Nanobody mutations against an EthD domain protein

The target is an EthD domain-containing protein from Actinomycetes. The site is a mostly helical surface, bordered by side chains from nearby strands.

Target sequence: MTVSYFALYQTPDDPADFEEKYFGTHVPLVEKTPGLVENRVHRVIRQFVGKPAYHLIAELVFTSPEAMKAAFASPEWAASGENLQQWGGMELVTMFSAEPHGPGPTPG

Starting nanobody: EVQLVESGGGLVQPGRSLTLSCAASGFTFTSHVMGWYRQAPGKQRELVAAIGDSSTYYADSVKGRFTISRDNAKNSIYLQMNSLRPEDTALYYCAAKDGELFSSYWGQGTQVTVSS

Modelled complex:
């Protein structure tokens, strides 16, 4: 069963500077994370309701909870976290893990 | 009480070698990613090398010259620095990182100066 690690970034004061650092320096480090199956990144086009205001959503897909835990203990993950702290992305992010919920069983 | 104590810094000529040591106490050593960071005057602190349970990471600028190692029995990490260059001059910090919380413990640093 796959699991995902989500990082939701609140709207920064300077979105162009944020994206330069995020895509130019952070994403390449994240993609070195062991066990990472897929890195899905979305710019928020329009937020219809809810607070806080978000600019960018990242989903990091792993094959299992064990694979995600091993990634957290890796030096590659530490490098990506240090990068995020250095340019201030950590101040904007909410992070959590989740498992996908597929369509329920069809009665049958 | 958490402590990270670096040693082994000094003044050396270009091309020479140094070994840095970091002794850790006050936390579960084997549960953390350990690393060496450096900060030159006027520059941001940068990751030099990191070591987890089964893997290592090196900054491109030090690959092939520096080697990080870990001795879990002594709660210590080491940085073997070969072929030192003037641009390696910096204050070198030992750090312990928690990847879930992004929290860190830091040492006070040991100075490495590479100068003729």
């Amino acid at each position: 069963m796959t699991v995902s690690y989500f990082a939701l970034y609140q709207t920064p004061d300077d979105p162009a500077d944020f994206e330069e650092k995020y895509f130019g320096t952070h994403v390449p480090l994240v993609e070195k994370t062991p066990g990472l199956v897929e890195n899905r990144v979305h710019r928020v086009i329009r937020q219809f309701v809810g607070k806080p205001a978000y600019h960018l959503i990242a989903e990091l897909v792993f094959t299992s909870p064990e694979a995600m835990k091993a990634a957290f203990a890796s030096p590659e993950w530490a490098a990506s976290g240090e990068n995020l702290q250095q340019w201030g992305g950590m101040e904007l992010v909410t992070m959590f893990s989740a498992e996908p919920h597929g369509p329920g069983p069809t009665p049958g | 009480e958490v402590q990270l104590v670096e040693s082994g810094g000094g003044l050396v000529q270009p091309g020479r070698s140094l070994t840095l040591s970091c002794a850790a106490s006050g936390f579960t050593f084997t549960s953390h990613v350990m690393g060496w960071y450096r900060q030159a005057p006027g520059k941001q602190r940068e990751l030099v090398a990191a070591i987890g349970d089964s893997s290592t990471y090196y900054a491109d600028s030090v690959k092939g010259r520096f080697t990080i190692s870990r001795d879990n029995a002594k709660n210590s990490i080491y940085l073997q620095m070969n072929s030192l260059r003037p641009e390696d001059t910096a204050l070198y910090y030992c750090a312990a990182k928690d990847g879930e919380l992004f929290s860190s413990y830091w040492g006070q640093g040991t100075q490495v100066t590479v100068s003729s």

Every structure and outcome here is a model's prediction, untested by experiment. Numbering is sequential along each chain and follows no antibody scheme. All mutations are in the binder, and each trial is compared with the reference, the best design so far.

1. What happens when the starting design takes Val33Trp in CDR1 and Ala50Ile in CDR2? Prediction: a large loss, and neither is kept. Val33 lies against target Ala73, Ser74, Pro75 and Ala78, and Ala50 against Pro75. The variant cannot be placed reliably on the target. The added bulk probably crowds this close approach, though either mutation could be responsible.

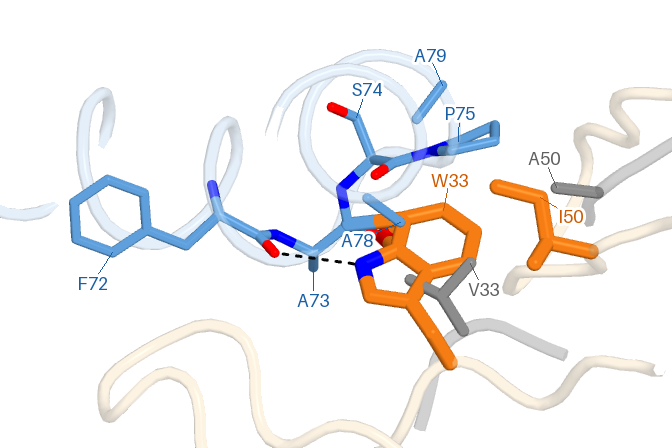
Val33Trp and Ala50Ile near target Ala73, Pro75 and Ala78, with old side chains gray, new ones orange and target residues blue. In every panel, a dashed line is a polar contact in that particular model; the text follows the consensus of the predictions, so the two can differ.

2. What about Gly52Leu in CDR2, with Gly99Trp and Phe102Met in CDR3? Prediction: the variant is expected to bind far worse, so the reference stands. Gly52 grazes target Ala73 and Pro75, the Gly99 backbone hydrogen-bonds to target Trp77, and Phe102 nestles among target Trp77, Gly81, Met90 and Met95. No dependable complex emerges after mutation, and the three effects cannot be separated.

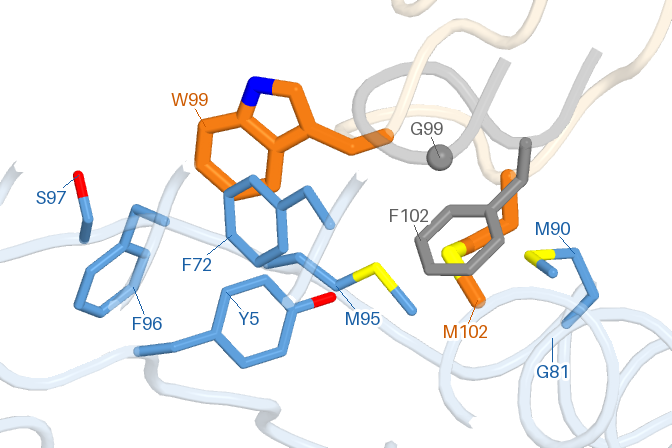
Phe102Met and Gly99Trp near target Phe72, Met90 and Met95.

3. How does His32Tyr in CDR1 fare alongside Gly52Arg and Tyr57Met in CDR2? Prediction: a large gain, making this the reference. Tyr32, like the histidine, has no lasting contact. Arg52 presses against target Ala73 and Pro75, while Met57 keeps the tyrosine's contacts with target Pro75 and Ala79 and adds Glu76. Flexible methionine may follow the helix better than a rigid ring, but no single mutation can take the credit.

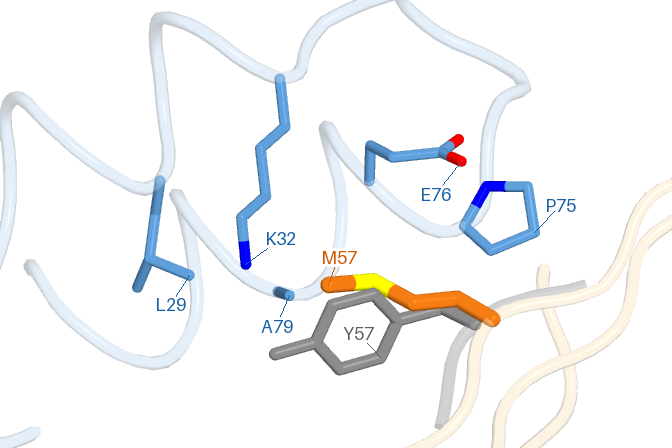
Tyr57Met near target Pro75, Glu76 and Ala79.

4. What does Arg52Gly do on its own? Prediction: it is computed to be favorable and becomes the reference, with Tyr32 and Met57 retained. Glycine gives up most of the contact with target Ala73 and Pro75, but binder Val33 gains packing against target Ala73 and Ser74, and framework Tyr37 hydrogen-bonds to target Glu82. Although some contacts elsewhere lapse, the binder may sit better without arginine. The previous gain evidently comes from Tyr32, Met57 or both.

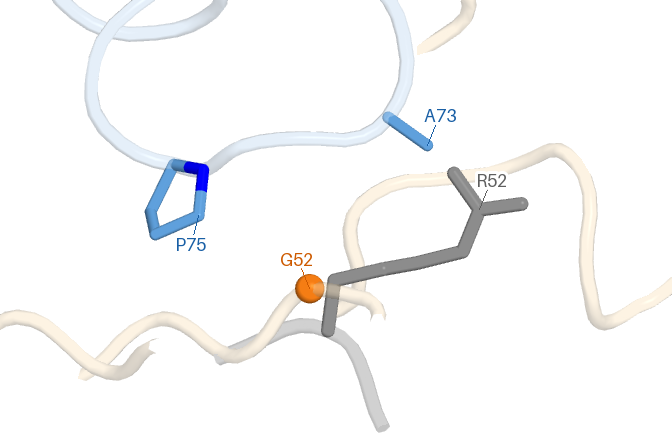
Arg52Gly near target Ala73 and Pro75.

5. What follows from Phe102Asn in CDR3? Prediction: a loss, so phenylalanine stays. Asparagine hydrogen-bonds to target Tyr5 and still meets Met90, but loses Trp77, Gly81, Met95 and the backbone bond to Gln85. A new polar contact seems a poor exchange for a ring that fills this largely hydrophobic pocket.

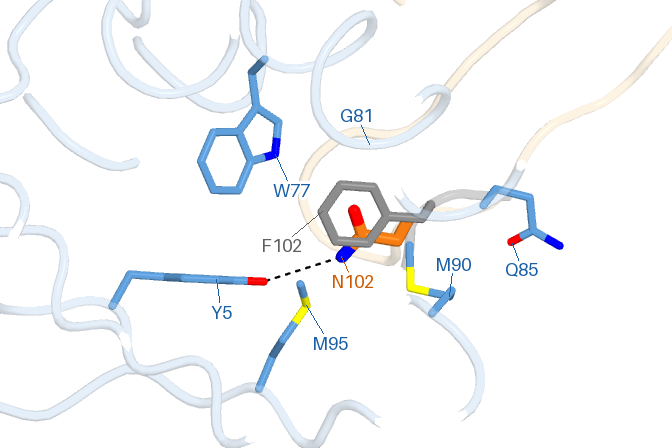
Phe102Asn among target Tyr5, Trp77, Met90 and Met95.

6. How does the design respond to Thr30Ile in CDR1? Prediction: it is tolerated, with no clear change, and is not carried forward. Neither side chain makes a steady contact with the target, which probably explains why exchanging a hydroxyl for more hydrocarbon matters so little.

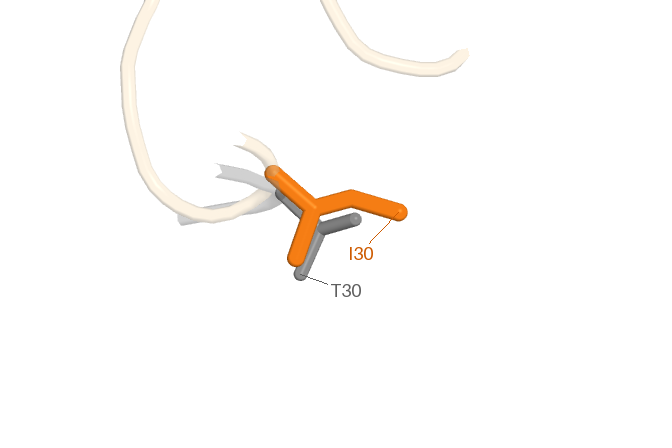
Thr30Ile, with no target residue close enough to be drawn.

7. What if Val33Ala in CDR1 is paired with Ala50Met in CDR2? Prediction: the pair is advantageous and gives a new reference. Ala33 sheds valine's packing against target Pro75 and Ala78, keeps Ser74, and forms a backbone-to-backbone hydrogen bond with Ala73. Met50 covers target Pro75 and Ala78, where alanine only brushed Pro75, and binder Lys97 gains a salt bridge to target Glu82. A smaller residue at 33 may let the backbones approach, although this trial isolates neither mutation.

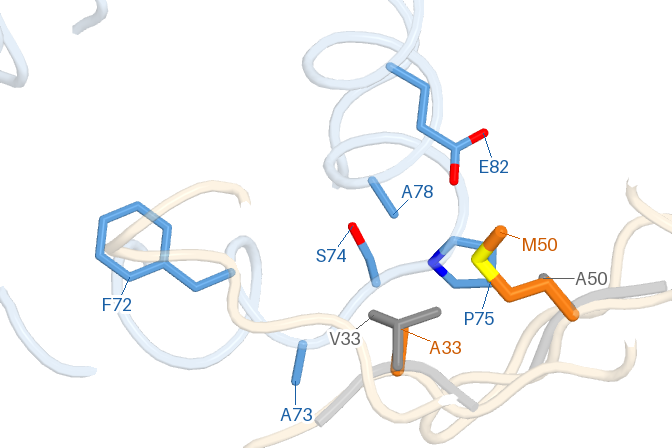
Val33Ala and Ala50Met near target Ala73, Ser74, Pro75 and Ala78.

8. What is the effect of Gly99Glu in CDR3? Prediction: it is highly damaging, and glycine is retained. The reference has a backbone hydrogen bond here to target Trp77, whereas the variant finds no convincing placement. The loop may need glycine's conformational freedom, or there may be no room for a charged side chain beside the target's aromatic rings.

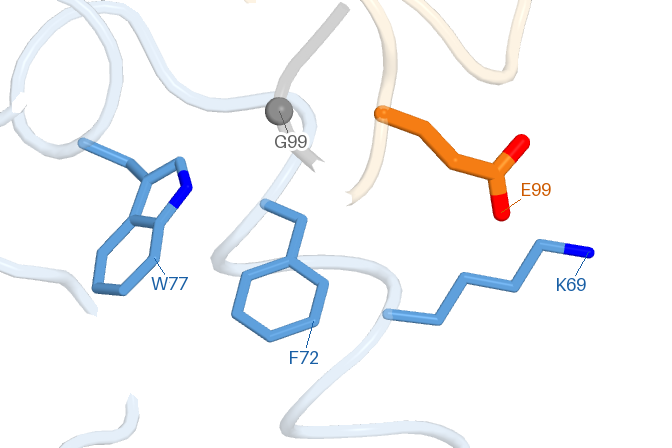
Gly99Glu near target Lys69, Phe72 and Trp77.

9. How does Phe102Asp compare with the reference? Prediction: it is computed to bind far worse and is dropped. Aspartate preserves the backbone bond to target Gln85 and the contact with Met90, but not the packing against Trp77, Gly81 and Met95. It probably underfills the pocket while paying to strip water from its charge.

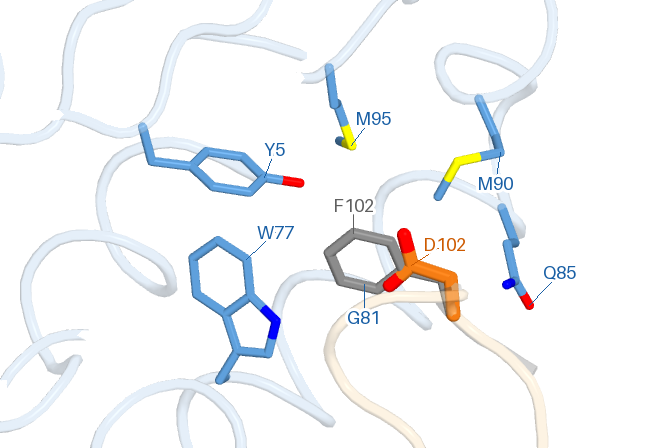
Phe102Asp among target Trp77, Gln85, Met90 and Met95.

10. Where does Ile51Ser in CDR2 leave the design? Prediction: binding is expected to be about the same, and the reference keeps isoleucine. Both residues merely skim target Pro75. A few contacts appear elsewhere without evident benefit, so this side chain seems to contribute little to the interface.

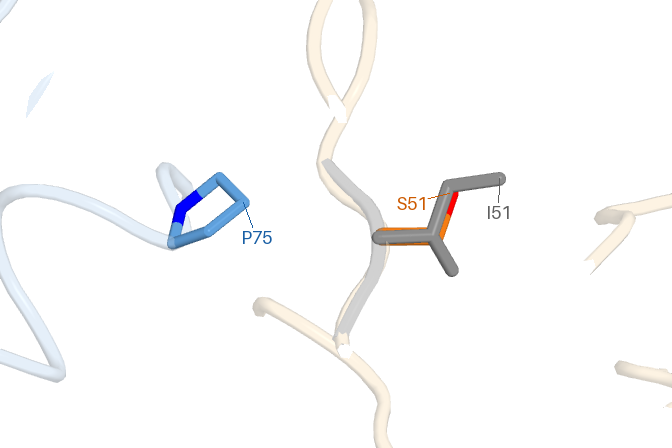
Ile51Ser near target Pro75.

11. What comes of Met50Ala with Ser55Thr, both in CDR2? Prediction: the pair is neutral and is not adopted. Threonine, which also carries a hydroxyl, keeps serine's hydrogen bond to target Glu76. Ala50 loses target Ala78 and scarcely reaches Pro75. Unless threonine compensates, Met50's packing is dispensable, which points to Ala33 as the likelier source of the gain in trial 7.

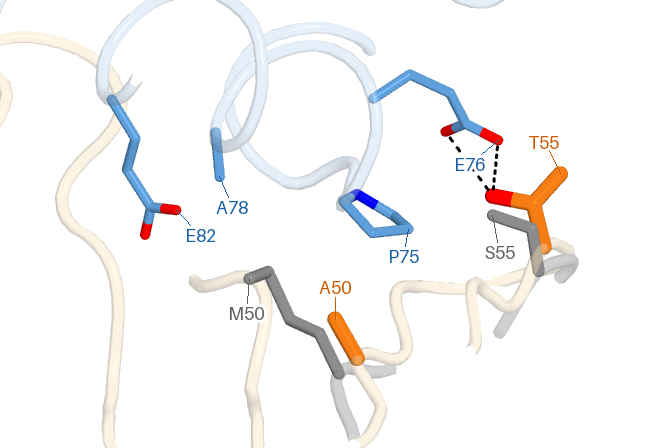
Ser55Thr and Met50Ala near target Pro75, Glu76 and Ala78.

12. What if CDR2 takes Gly52Leu and Ser55Leu? Prediction: this is strongly unfavorable, and the reference is unchanged. Gly52 sits at the edge of target Ala73 and Pro75, and Ser55 bonds to target Glu76. With no trustworthy pose for the variant, the cause is uncertain: leucine may crowd position 52, and at 55 its side chain cannot hydrogen-bond.

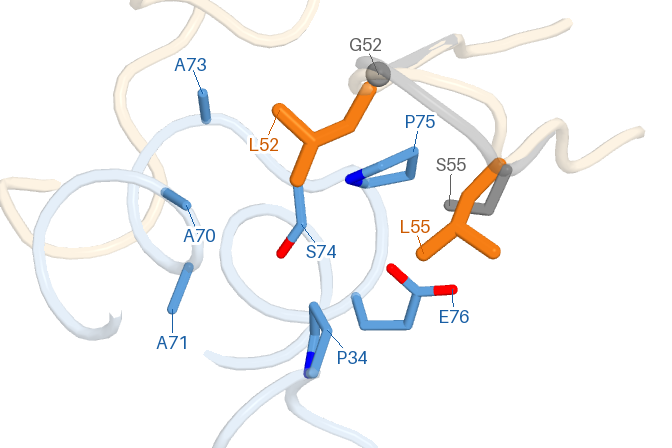
Gly52Leu and Ser55Leu, laid onto the earlier design's pose, near target Ala73, Pro75 and Glu76.

13. How do Ser55Pro and Met57Leu perform together? Prediction: the variant is modelled to bind worse and is set aside. Pro55 trades the hydrogen bond to target Glu76 for contact with Pro75. Leu57 hardly reaches target Pro75 and Ala79, on which methionine rests. The missing hydroxyl, the shorter branched side chain or both could explain the loss.

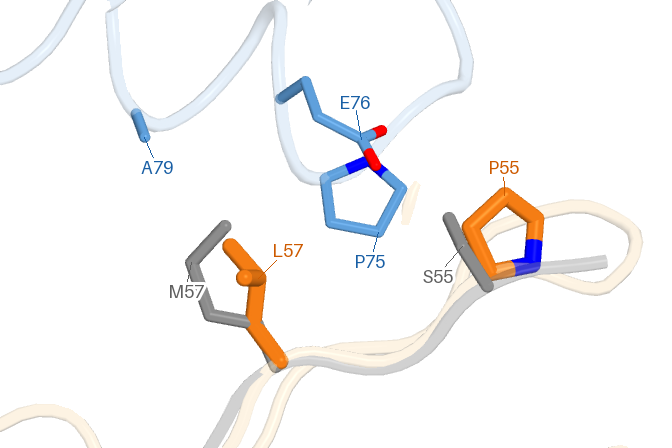
Met57Leu and Ser55Pro near target Pro75, Glu76 and Ala79.

14. And what of Met57Trp alone? Prediction: a large loss, so methionine remains. Despite its size, tryptophan only grazes target Pro75 and loses Ala79. Since leucine also makes poor contact here, reach and flexibility appear to matter more than hydrophobic bulk.

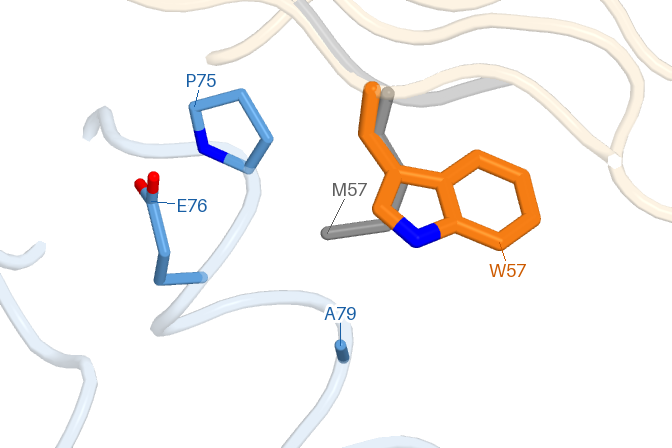
Met57Trp near target Pro75, Glu76 and Ala79.

15. What happens with Ala33Val, Gly52Arg and Ser103Thr, one in each CDR? Prediction: the combination is very damaging, and none is kept. Val33 spreads over target Ala73, Ser74, Pro75 and Ala78 but lacks alanine's backbone bond. Arg52 meets target Pro75 and bonds to the Ala73 backbone, while binder Ser55 loses target Glu76. Position 103 makes no stable contact either way. The larger residues may shift the binder's seating, in keeping with trials 4 and 7, so added contacts need not mean a better fit.

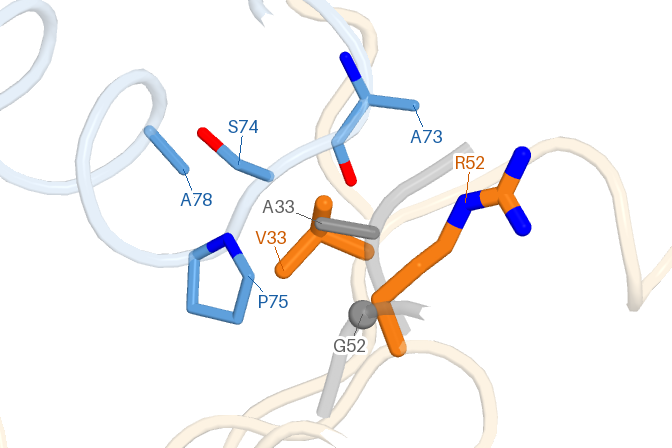
Ala33Val and Gly52Arg near target Ala73, Ser74, Pro75 and Ala78.

16. What do Gly52Phe and Ser55Tyr bring to CDR2? Prediction: they are computed to be highly unfavorable, and the reference holds. The variant has no reliable bound arrangement to inspect. The rings plausibly need more room than glycine does beside target Pro75, or than serine does in bonding to Glu76.

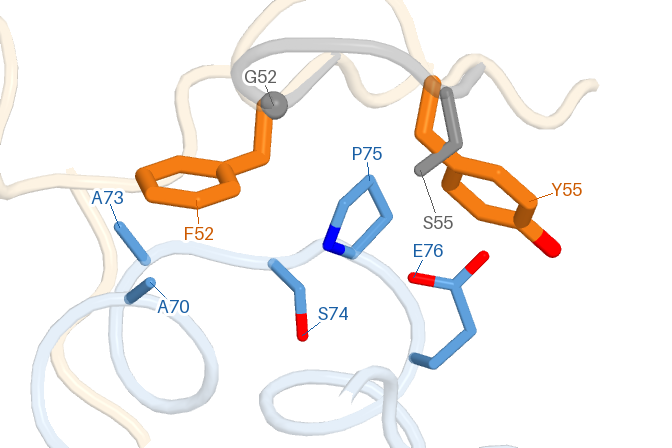
Ser55Tyr and Gly52Phe, laid onto the earlier design's pose, near target Ala73, Pro75 and Glu76.

17. How do Ser31Leu and Tyr32Leu in CDR1 fare with Phe102Thr in CDR3? Prediction: a large loss, and all are discarded. Positions 31 and 32 only brush target Ala73, before and after. Thr102 keeps target Gly81, Met90 and the backbone bond to Gln85, but loses Trp77 and Met95. Trials 5 and 9 make the missing ring the likeliest cause, though the leucines may contribute.

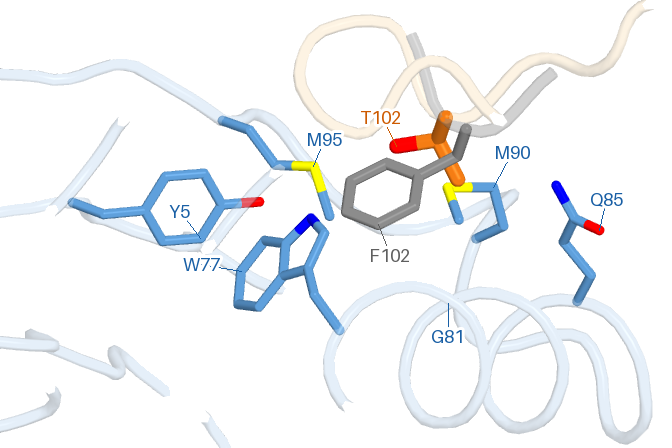
Phe102Thr among target Trp77, Gly81, Met90 and Met95.

The best design overall comes from trial 7. It differs from the start by His32Tyr, Val33Ala, Ala50Met and Tyr57Met, and is predicted to bind far better, with a confidently modelled interface.

Final nanobody: EVQLVESGGGLVQPGRSLTLSCAASGFTFTSYAMGWYRQAPGKQRELVAMIGDSSTMYADSVKGRFTISRDNAKNSIYLQMNSLRPEDTALYYCAAKDGELFSSYWGQGTQVTVSS

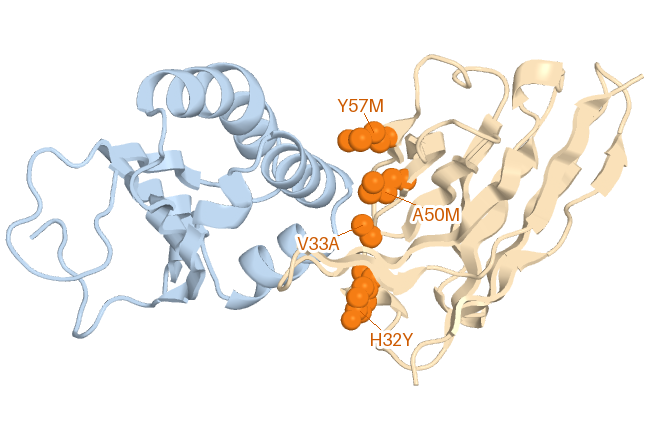
The final complex, with the target pale blue, the binder pale orange and side chains that differ from the start as orange spheres.

What, then, does this target want from a binder? In CDR3, the predictions favor phenylalanine at 102, filling the pocket of target Trp77, Gly81, Met90 and Met95, and glycine at 99, whose backbone bonds to target Trp77. Binder Glu100 rests against target Phe72, and binder Tyr37 and Lys97 engage target Glu82, although those three positions are never varied.

Around target Ala73 to Ala79, they favor small binder residues where the chains come close, alanine at 33 and glycine at 52. They also favor a small hydroxyl side chain at 55 for target Glu76, and flexible methionine at 57. Position 50 appears to accept methionine or alanine, and positions 30 and 51 tolerate the mutations tried. The predictions argue against small polar or charged residues at 102, glutamate at 99 and tryptophan at 57, and, mostly on the evidence of combined mutations, against bulk at 33, 52 and 55.